# Editing a helical minibinder against a response regulator receiver

A proline in a surface loop is the most distinctive residue of this binding site, its rigid ring offering a small nonpolar platform to approaching side chains. It belongs to a response regulator receiver from Rhodomicrobium, where it adjoins a helical hydrophobic patch bordered by acidic residues. The binder is a miniprotein of 64 residues. All structures and outcomes described here are computed predictions, and none has been measured in a laboratory.

Target sequence: MRASLPTEPASERDDLKAENPIEGVRVFFVEDEVLVAMLMEDFLEELGCVVAASAHRVGAALQKIEQVKFDVAVLDINVAGETVTPVAEELERRSIPFIFASGYCGNVLDDRFAGRPLLIKPFGQADLAAALLKALAKPAE

Starting binder: PEAELRYIIRKMEMVMEMYRHLVLRARRGRLESPREFIELYEDINRKFEEVIEEAEEFERRLNQ

In silico complex, binder last:
Amino acid sequence: MRASLPTEPASERDDLKAENPIEGVRVFFVEDEVLVAMLMEDFLEELGCVVAASAHRVGAALQKIEQVKFDVAVLDINVAGETVTPVAEELERRSIPFIFASGYCGNVLDDRFAGRPLLIKPFGQADLAAALLKALAKPAE
Amino acid sequence: PEAELRYIIRKMEMVMEMYRHLVLRARRGRLESPREFIELYEDINRKFEEVIEEAEEFERRLNQ
């Protein structure tokens, strides 16, 4: 009978190390597609984030910003045929970091936001986590 | 053209995630009714069809 087993692989160690730099981060997101919003909620929860609020329209997003505290936002560039620019401007006034999400390479906002992280849809959990980390590392200026 | 094909493939991968997460929500009791499951499932089917349409449009552009 063999007396020893191999050393446990790194994957179990990764699971045990629940150190997650975005654990508990409160996220607000603006997305008009129900199915994409469903995925976003589930991805954020699996990453250990808190979904602070979400909105399906620009006007509702502006109301939520006044009502809810959060650490970072994810903004779809085009929300139900409107650009997300008013939301981005309000977040800048509040010095709240944010990232953009875009479904097409040709969707561009004003050069004022050129320094903000851009997440290309479709994206996975790892892509979302990396973009959130990048936004949180850079002050909103 | 190769970038566009990769983009289409990634969109189909997202559709597959939507199916998986719908089932996960249903199993966790996070849907309001069986009717909501059916409606969301049909919505995902429409997104699947949209991706197929995009692939067909891409092929048409290649033939120009």

The binder's first helix sets Tyr7, Arg10, Lys11 and Met14 around target Pro122, lays Glu17 and Met18 over the hydrophobic patch, and meets the acidic border with His21 and Arg25. Arg30 reaches out from the connecting loop, while the second helix covers target Leu35. Each mutant is built from, and compared with, the best design so far, called the working design.

## p.Leu22Tyr, p.Asp43Ile and p.Lys47Thr

After p.Leu22Tyr, p.Asp43Ile and p.Lys47Thr, the binder is predicted to hold the target far more loosely than the working design does. Threonine cannot reproduce the salt bridge from binder Lys47 to target Glu33, and the other edits alter side chains beside target Met38 and Leu35. The mutant cannot be placed reliably on the target, so the cause remains unresolved.

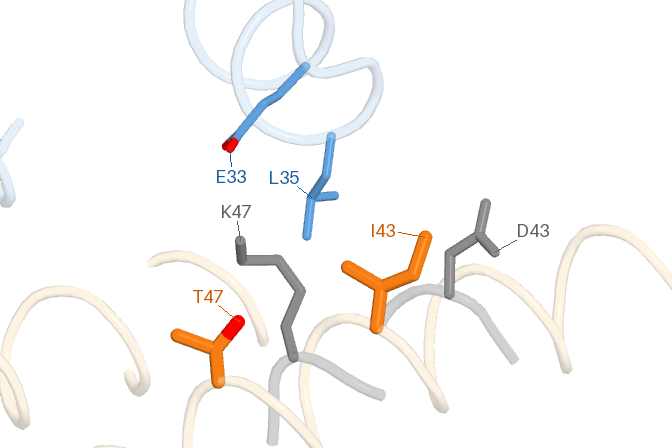
Edits p.Lys47Thr and p.Asp43Ile near target Glu33 and Leu35, with old side chains in gray, new ones in orange and target residues in blue. The close-ups each come from a single predicted structure, whose polar contacts are dashed; the text follows the consensus of the predictions, so the two can differ.

## p.Arg10Gln, p.Arg30Thr and p.Ile44Ala

The binder with p.Arg10Gln, p.Arg30Thr and p.Ile44Ala is expected to bind much less avidly than the working design. Replacing the arginines removes salt bridges to target Asp127 and Glu45, along with a hydrogen bond to the target's Pro122 backbone. In the second helix, Ala44 only grazes target Leu35, which isoleucine covers. New contacts from binder Leu22 and Leu40 apparently fail to compensate.

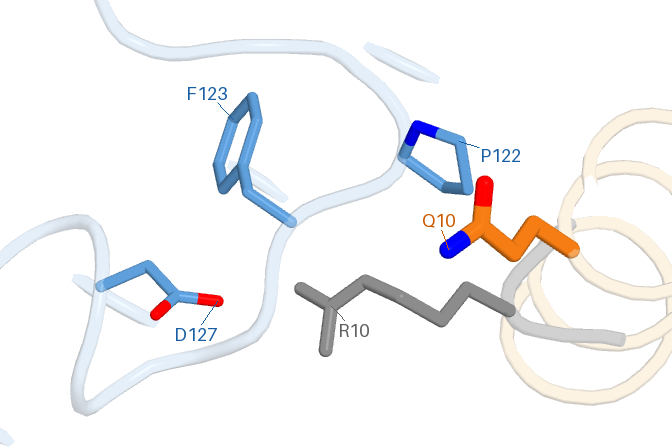
Edit p.Arg10Gln beside target Pro122, Phe123 and Asp127.

## p.Leu40Val, p.Asp43Val and p.Glu54Leu

Relative to the working design, p.Leu40Val, p.Asp43Val and p.Glu54Leu make the modelled interaction much weaker. All lie in the second helix. Binder Val43 rests against target Leu35 as aspartate does, position 54 makes no lasting contact, and Val40 gives up a faint touch on target Val34. These small differences do not explain so large a decline.

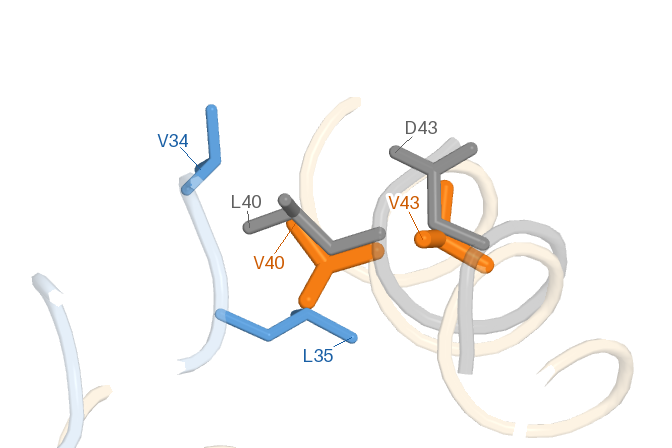
Edits p.Asp43Val and p.Leu40Val beside target Val34 and Leu35.

## p.Leu40Ala

With p.Leu40Ala alone, predicted binding moves sharply downward. Binder Leu40 only brushes target Val34 and Leu35, and alanine retains just the latter contact. Leucine may shelter the edge of the patch or support the binder's helical packing, which would also fit the decline of the mutant containing Val40.

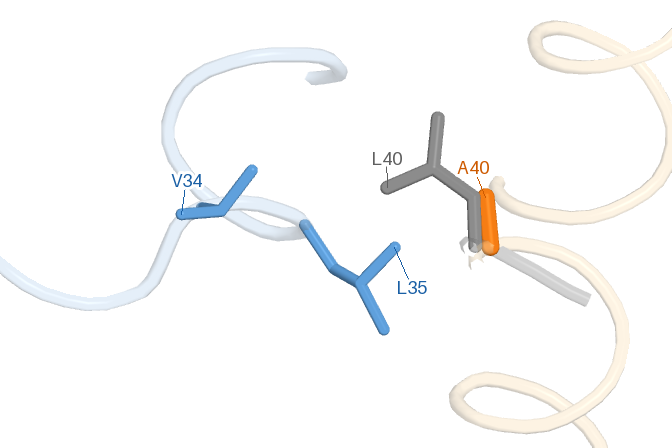
Edit p.Leu40Ala beside target Val34 and Leu35.

## p.Glu17Gln, p.Met18Glu and p.Arg30Lys

After p.Glu17Gln, p.Met18Glu and p.Arg30Lys, the binder's predicted hold is far looser than the working design's, and no dependable arrangement emerges. Binder Met18 ordinarily lies among target Leu35, Val36 and Leu39, where a carboxylate would be costly to bury. This is a plausible cause, although the accompanying edits also affect partners of target Leu39 and Glu45.

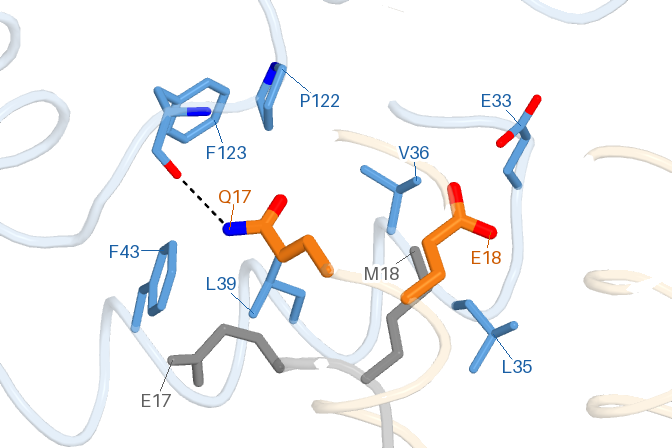
Edits p.Met18Glu and p.Glu17Gln near target Leu35, Val36, Leu39 and Phe43.

## p.Lys11Gln, p.Leu22Met and p.Ile44Val

The mutant carrying p.Lys11Gln, p.Leu22Met and p.Ile44Val is expected to bind less avidly than the working design. Each new side chain keeps its predecessor's target partner: Pro122, a marginal Met38 and Leu35, respectively. However, binder Tyr7 leaves target Pro122, and binder Arg10 loses its hydrogen bond to that residue's backbone, suggesting a less favorable seating against the loop.

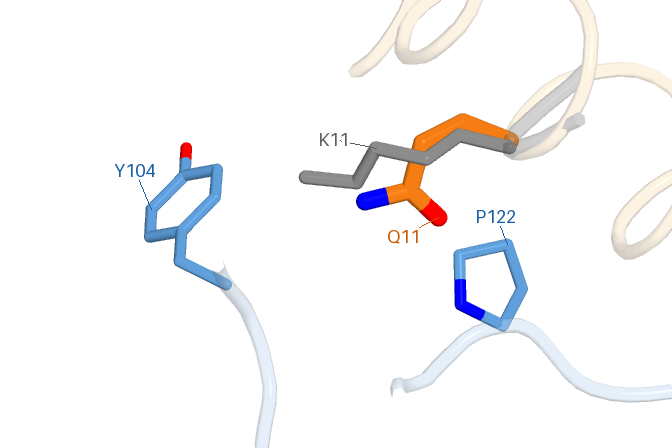
Edit p.Lys11Gln beside target Tyr104 and Pro122.

## p.Met18Phe

Relative to the working design, p.Met18Phe leaves the computed interaction about as strong. Phenylalanine meets the same target residues as methionine, namely Leu35, Val36 and Leu39. The patch thus appears to accept an aromatic ring in place of a flexible nonpolar chain, but without a clear gain the edit is not retained.

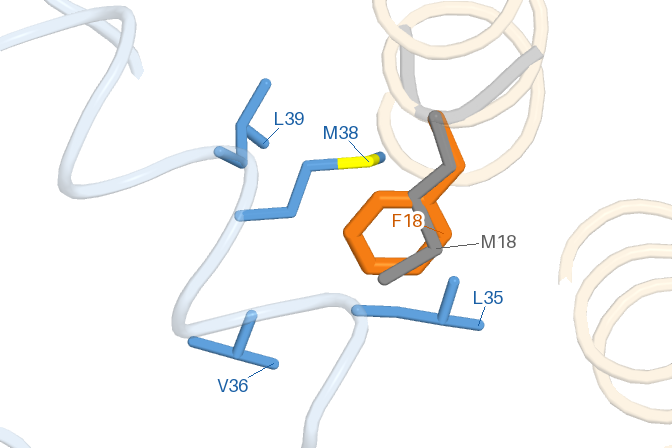
Edit p.Met18Phe among target Leu35, Val36, Met38 and Leu39.

## p.Leu22Tyr

For p.Leu22Tyr alone, the direction of predicted binding is steeply downward. Both side chains at this first-helix position merely skim target Met38, and binder Leu40 even gains a contact with it, so the contacts leave the loss unexplained. This edit may nonetheless have contributed to the decline of the first mutant.

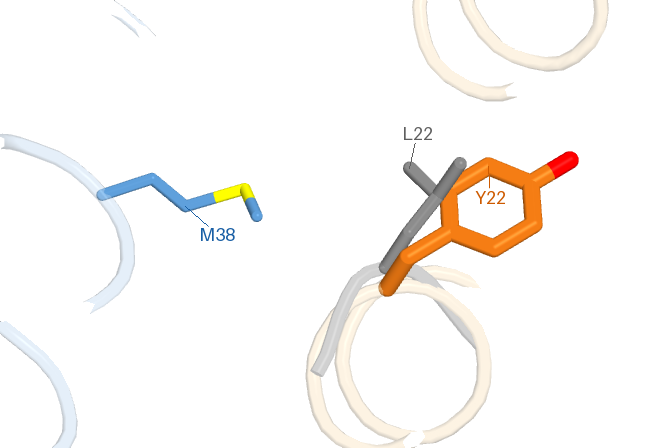
Edit p.Leu22Tyr beside target Met38.

## p.Glu17Asp

After p.Glu17Asp, the binder is predicted to hold the target more tightly than the working design does. Aspartate preserves both the charge and the contact with target Leu39, while being one methylene shorter. Binder Leu40 now settles against target Met38, and binder Met18 loses target Leu39, so the shorter chain may permit a subtly different fit. This mutant becomes the working design.

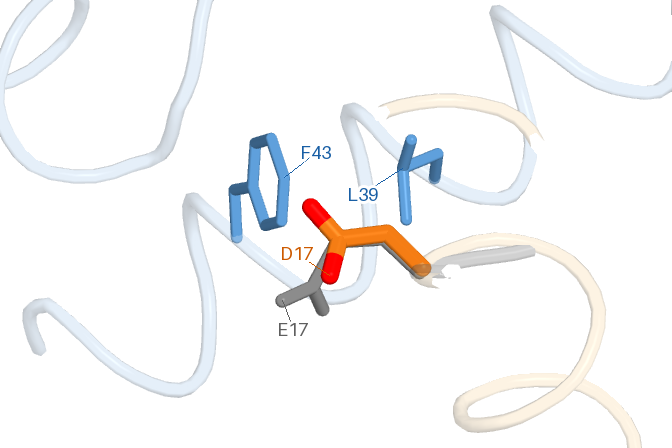
Edit p.Glu17Asp beside target Leu39 and Phe43, with the old binder laid onto the new pose.

## p.Arg30Tyr

The binder with p.Arg30Tyr is expected to bind less avidly than the working design. From the binder's loop, Arg30 forms a salt bridge with target Glu45, whereas the neutral tyrosine hardly reaches that residue. Charge pairing therefore seems useful even at the rim of the interface, and arginine stays.

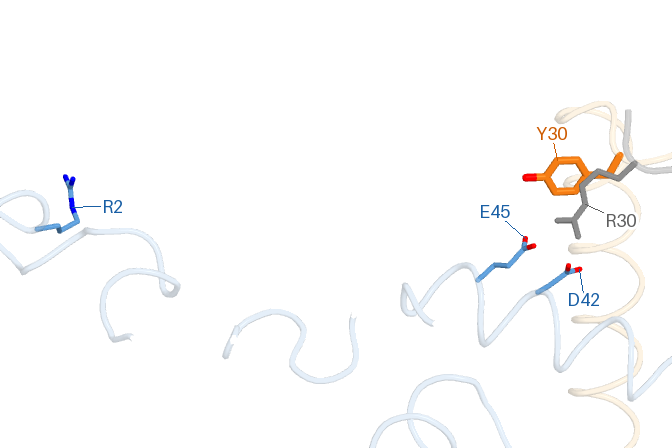
Edit p.Arg30Tyr near target Arg2, Asp42 and Glu45.

## p.Arg10Tyr, p.Arg25Leu and p.Gly29Phe

Compared with the working design, p.Arg10Tyr, p.Arg25Leu and p.Gly29Phe make the predicted interaction far weaker, leaving the binder's placement uncertain. The new residues cannot replace the salt bridges from binder Arg10 to target Asp127, or from binder Arg25 to target Glu41 and Asp42. Binder Gly29 has no persistent partner, but replacing it could strain the loop. These effects cannot be separated here.

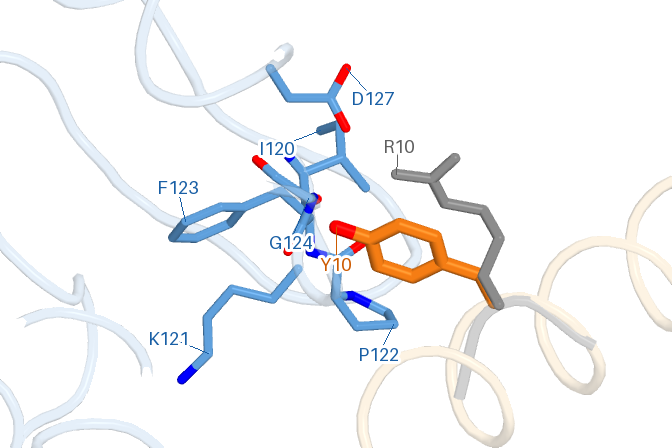
Edit p.Arg10Tyr near target Pro122, Phe123 and Asp127, with the mutant laid onto the earlier design's pose.

## p.His21Arg, p.Pro34Ile and p.Glu59Leu

Together, p.His21Arg, p.Pro34Ile and p.Glu59Leu send predicted binding sharply downward. Binder His21 lies against target Leu39, Asp42 and Phe43, with a hydrogen bond to the aspartate. Arginine gains a salt bridge to target Glu46 but forfeits that hydrogen bond and the Leu39 contact. The two second-helix edits make no sustained contact with the target, so any effect of theirs is probably indirect.

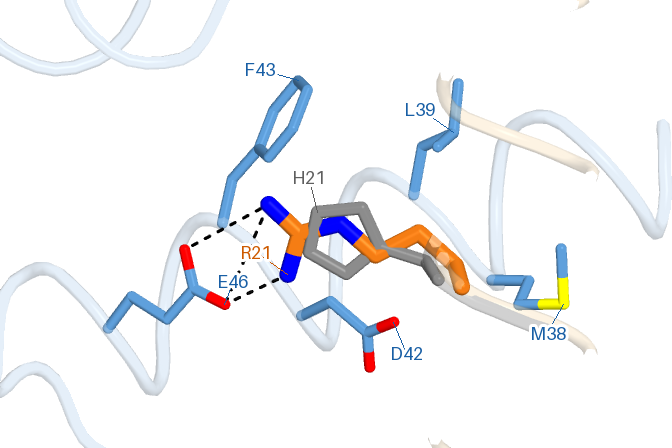
Edit p.His21Arg near target Leu39, Asp42, Phe43 and Glu46.

## p.Met18Leu, p.His21Arg and p.Lys47Arg

After p.Met18Leu, p.His21Arg and p.Lys47Arg, the modelled grip is much looser than the working design's. Binder Arg21 pairs with target Asp42 and Glu46, and binder Arg47 maintains the bridge to target Glu33. Meanwhile, position 18 exchanges target Val36 for Leu39, and binder Asp17 and Leu40 lose target Leu39 and Met38, respectively. Disturbed packing may outweigh the added ion pairs.

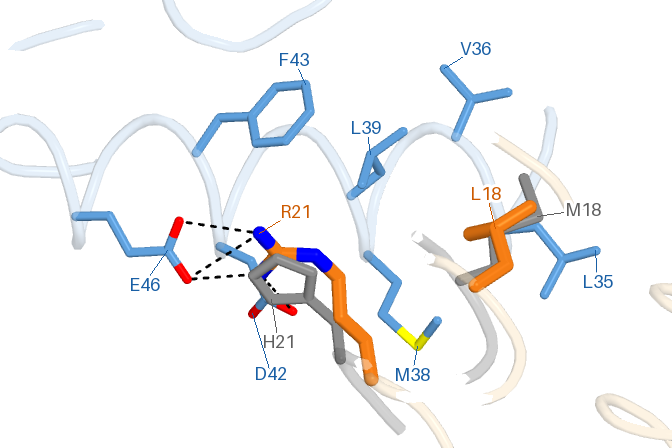
Edits p.His21Arg and p.Met18Leu near target Leu35, Val36, Leu39, Asp42 and Glu46.

## p.His21Arg

With p.His21Arg alone, the binder is expected to bind less avidly than the working design. Arginine again forms salt bridges to target Asp42 and Glu46, replacing histidine's hydrogen bond, while binder Asp17 parts from target Leu39. The compact ring probably suits this boundary between nonpolar and acidic surface better. The decline is smaller than in the two preceding mutants, implying that their other edits add to the cost.

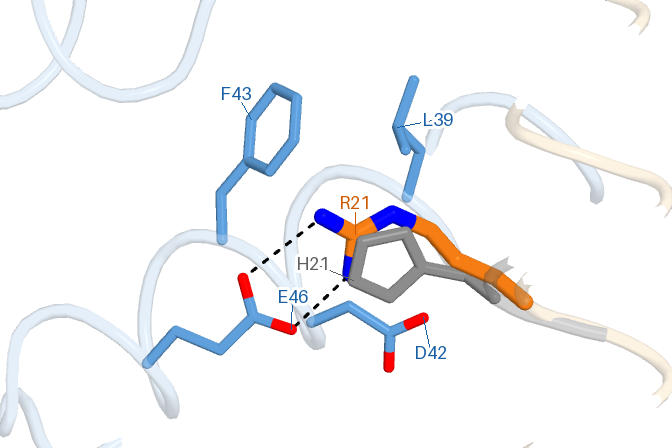
Edit p.His21Arg beside target Leu39, Asp42, Phe43 and Glu46.

## p.Arg10Lys, p.Asp43Ala and p.Lys47Arg

Relative to the working design, p.Arg10Lys, p.Asp43Ala and p.Lys47Arg make the predicted interaction stronger. Binder Lys10 and Arg47 preserve the salt bridges to target Asp127 and Glu33, although the hydrogen bond to the target's Pro122 backbone disappears and positions 43 and 47 ease away from target Leu35.

Elsewhere, binder Met14 extends its contacts to target Val36, Leu39 and Phe123, while binder Met18 and Leu40 release target Val36 and Met38. Deeper seating of Met14 may explain the gain, as may the removal of a negative charge near an acidic surface, but no single edit can be credited. All three pass into the working design.

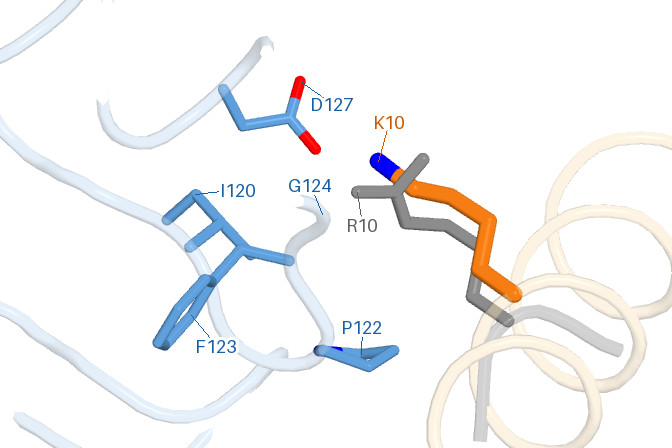
Edit p.Arg10Lys near target Pro122, Phe123 and Asp127.

## p.Met14Glu, p.Met18Ala and p.His21Arg

With p.Met14Glu, p.Met18Ala and p.His21Arg, computed binding falls far below that of the working design. Binder Glu14 brings a charge into nonpolar surroundings and loses target Val36 and Phe123, while Ala18 reaches only target Leu35. Salt bridges from binder Arg21 and new hydrogen bonds to the target's loop backbone seem poor substitutes for the hydrophobic core.

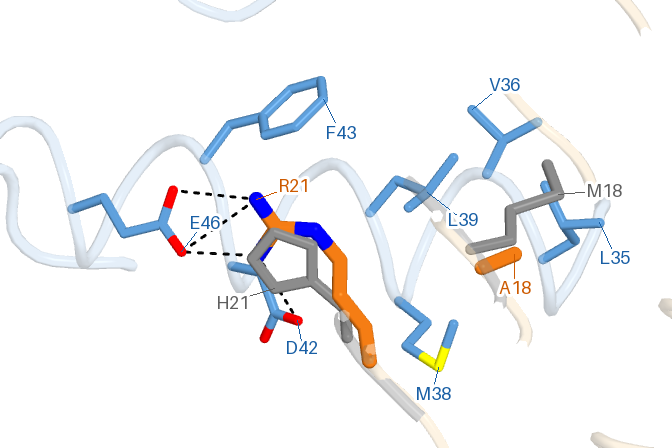
Edits p.His21Arg and p.Met18Ala near target Leu35, Leu39, Asp42, Phe43 and Glu46.

## p.Met14Glu

After p.Met14Glu alone, the binder is predicted to hold on far more loosely than the working design. Of methionine's target partners, Val36, Leu39, Pro122 and Phe123, glutamate keeps only the proline. The bridge from binder Lys10 to target Asp127 also breaks. A carboxylate presumably resists burial in this pocket and unsettles its neighbors.

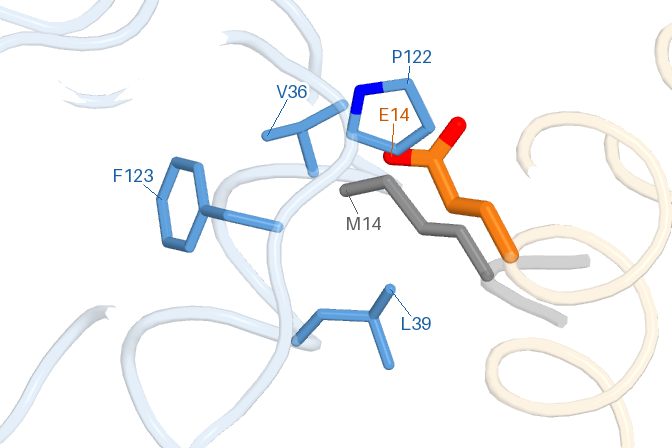
Edit p.Met14Glu among target Val36, Leu39, Pro122 and Phe123.

## p.Asp17Gly, p.Leu22Phe and p.Arg47Lys

The binder with p.Asp17Gly, p.Leu22Phe and p.Arg47Lys is expected to bind far less avidly than the working design, and its position on the target is unresolved. Glycine removes a side chain that meets target Leu39 and Phe43 and may destabilize the first helix, while Phe22 recalls the unfavorable tyrosine. Binder Lys47 seems a less likely cause, since it pairs with target Glu33 in earlier designs.

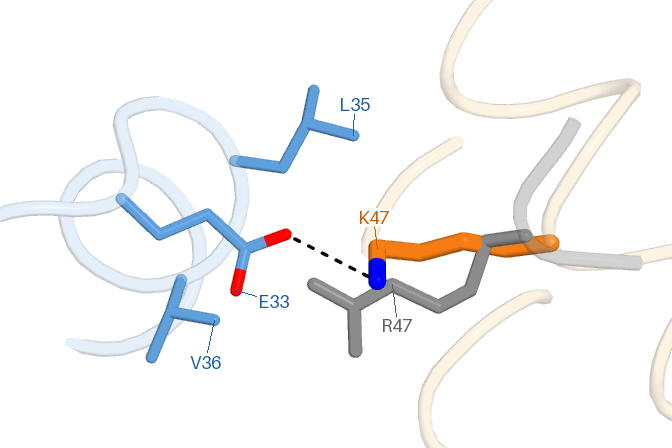
Edit p.Arg47Lys beside target Glu33, Leu35 and Val36.

## p.Met14Ile, p.Arg20Met and p.Arg25Lys

Relative to the working design, p.Met14Ile, p.Arg20Met and p.Arg25Lys make the modelled interaction much weaker, with no trustworthy complex to inspect. Branched isoleucine may fit the methionine's pocket poorly, and lysine may not reproduce the way binder Arg25 engages target Glu41, Asp42 and the Met38 backbone at once. Binder Arg20 has only a glancing contact with target Glu46 to lose. None of these edits is tested alone.

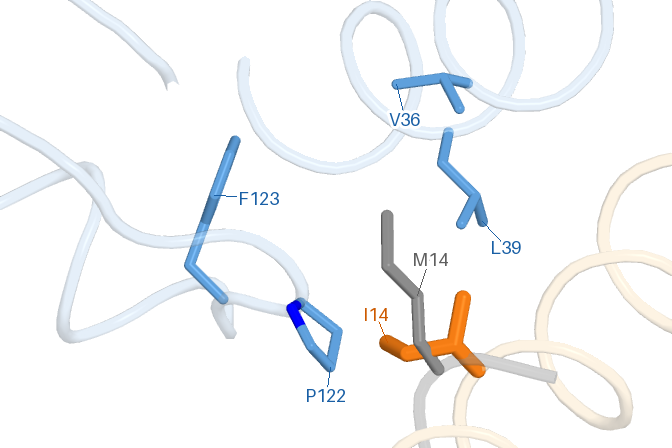
Edit p.Met14Ile among target Val36, Leu39, Pro122 and Phe123.

## The design with p.Arg10Lys, p.Glu17Asp, p.Asp43Ala and p.Lys47Arg

The best design overall carries these four edits. Its interface is modelled with confidence, and it is predicted to bind more strongly than the starting binder.

Final binder: PEAELRYIIKKMEMVMDMYRHLVLRARRGRLESPREFIELYEAINRRFEEVIEEAEEFERRLNQ

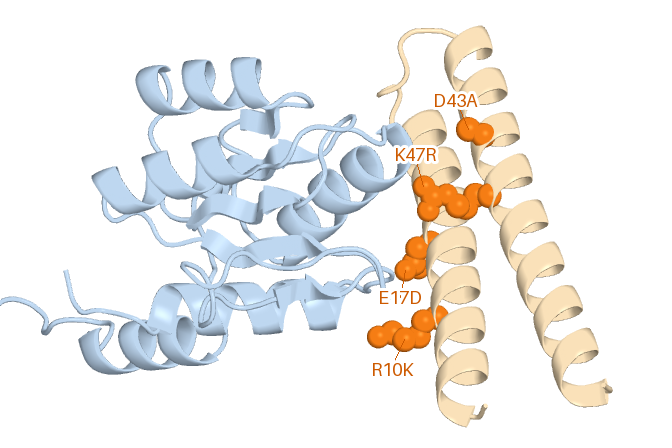
The whole final complex, with the target in pale blue, the binder in pale orange and the side chains that differ from the start as orange spheres.

The predictions favor a hydrophobic center, with binder Met14 between the target's helical patch and its Pro122 loop, methionine or phenylalanine at position 18, and Ile44 against target Leu35. Beside this center they prefer compact residues: aspartate over glutamate at binder position 17, and histidine over arginine at 21. Around it they favor positive charges, with binder Lys10, Arg30 and Arg47 meeting target Asp127, Glu45 and Glu33, and binder Arg25 spanning target Glu41 and Asp42. Among these charges, only Arg30 is tested in isolation.

The predictions disfavor an acid at binder position 14, and probably at 18, as well as the loss of the surrounding positive charges. They also argue against an aromatic ring at binder position 22 and against shortening Leu40, even though both positions make little direct contact with the target.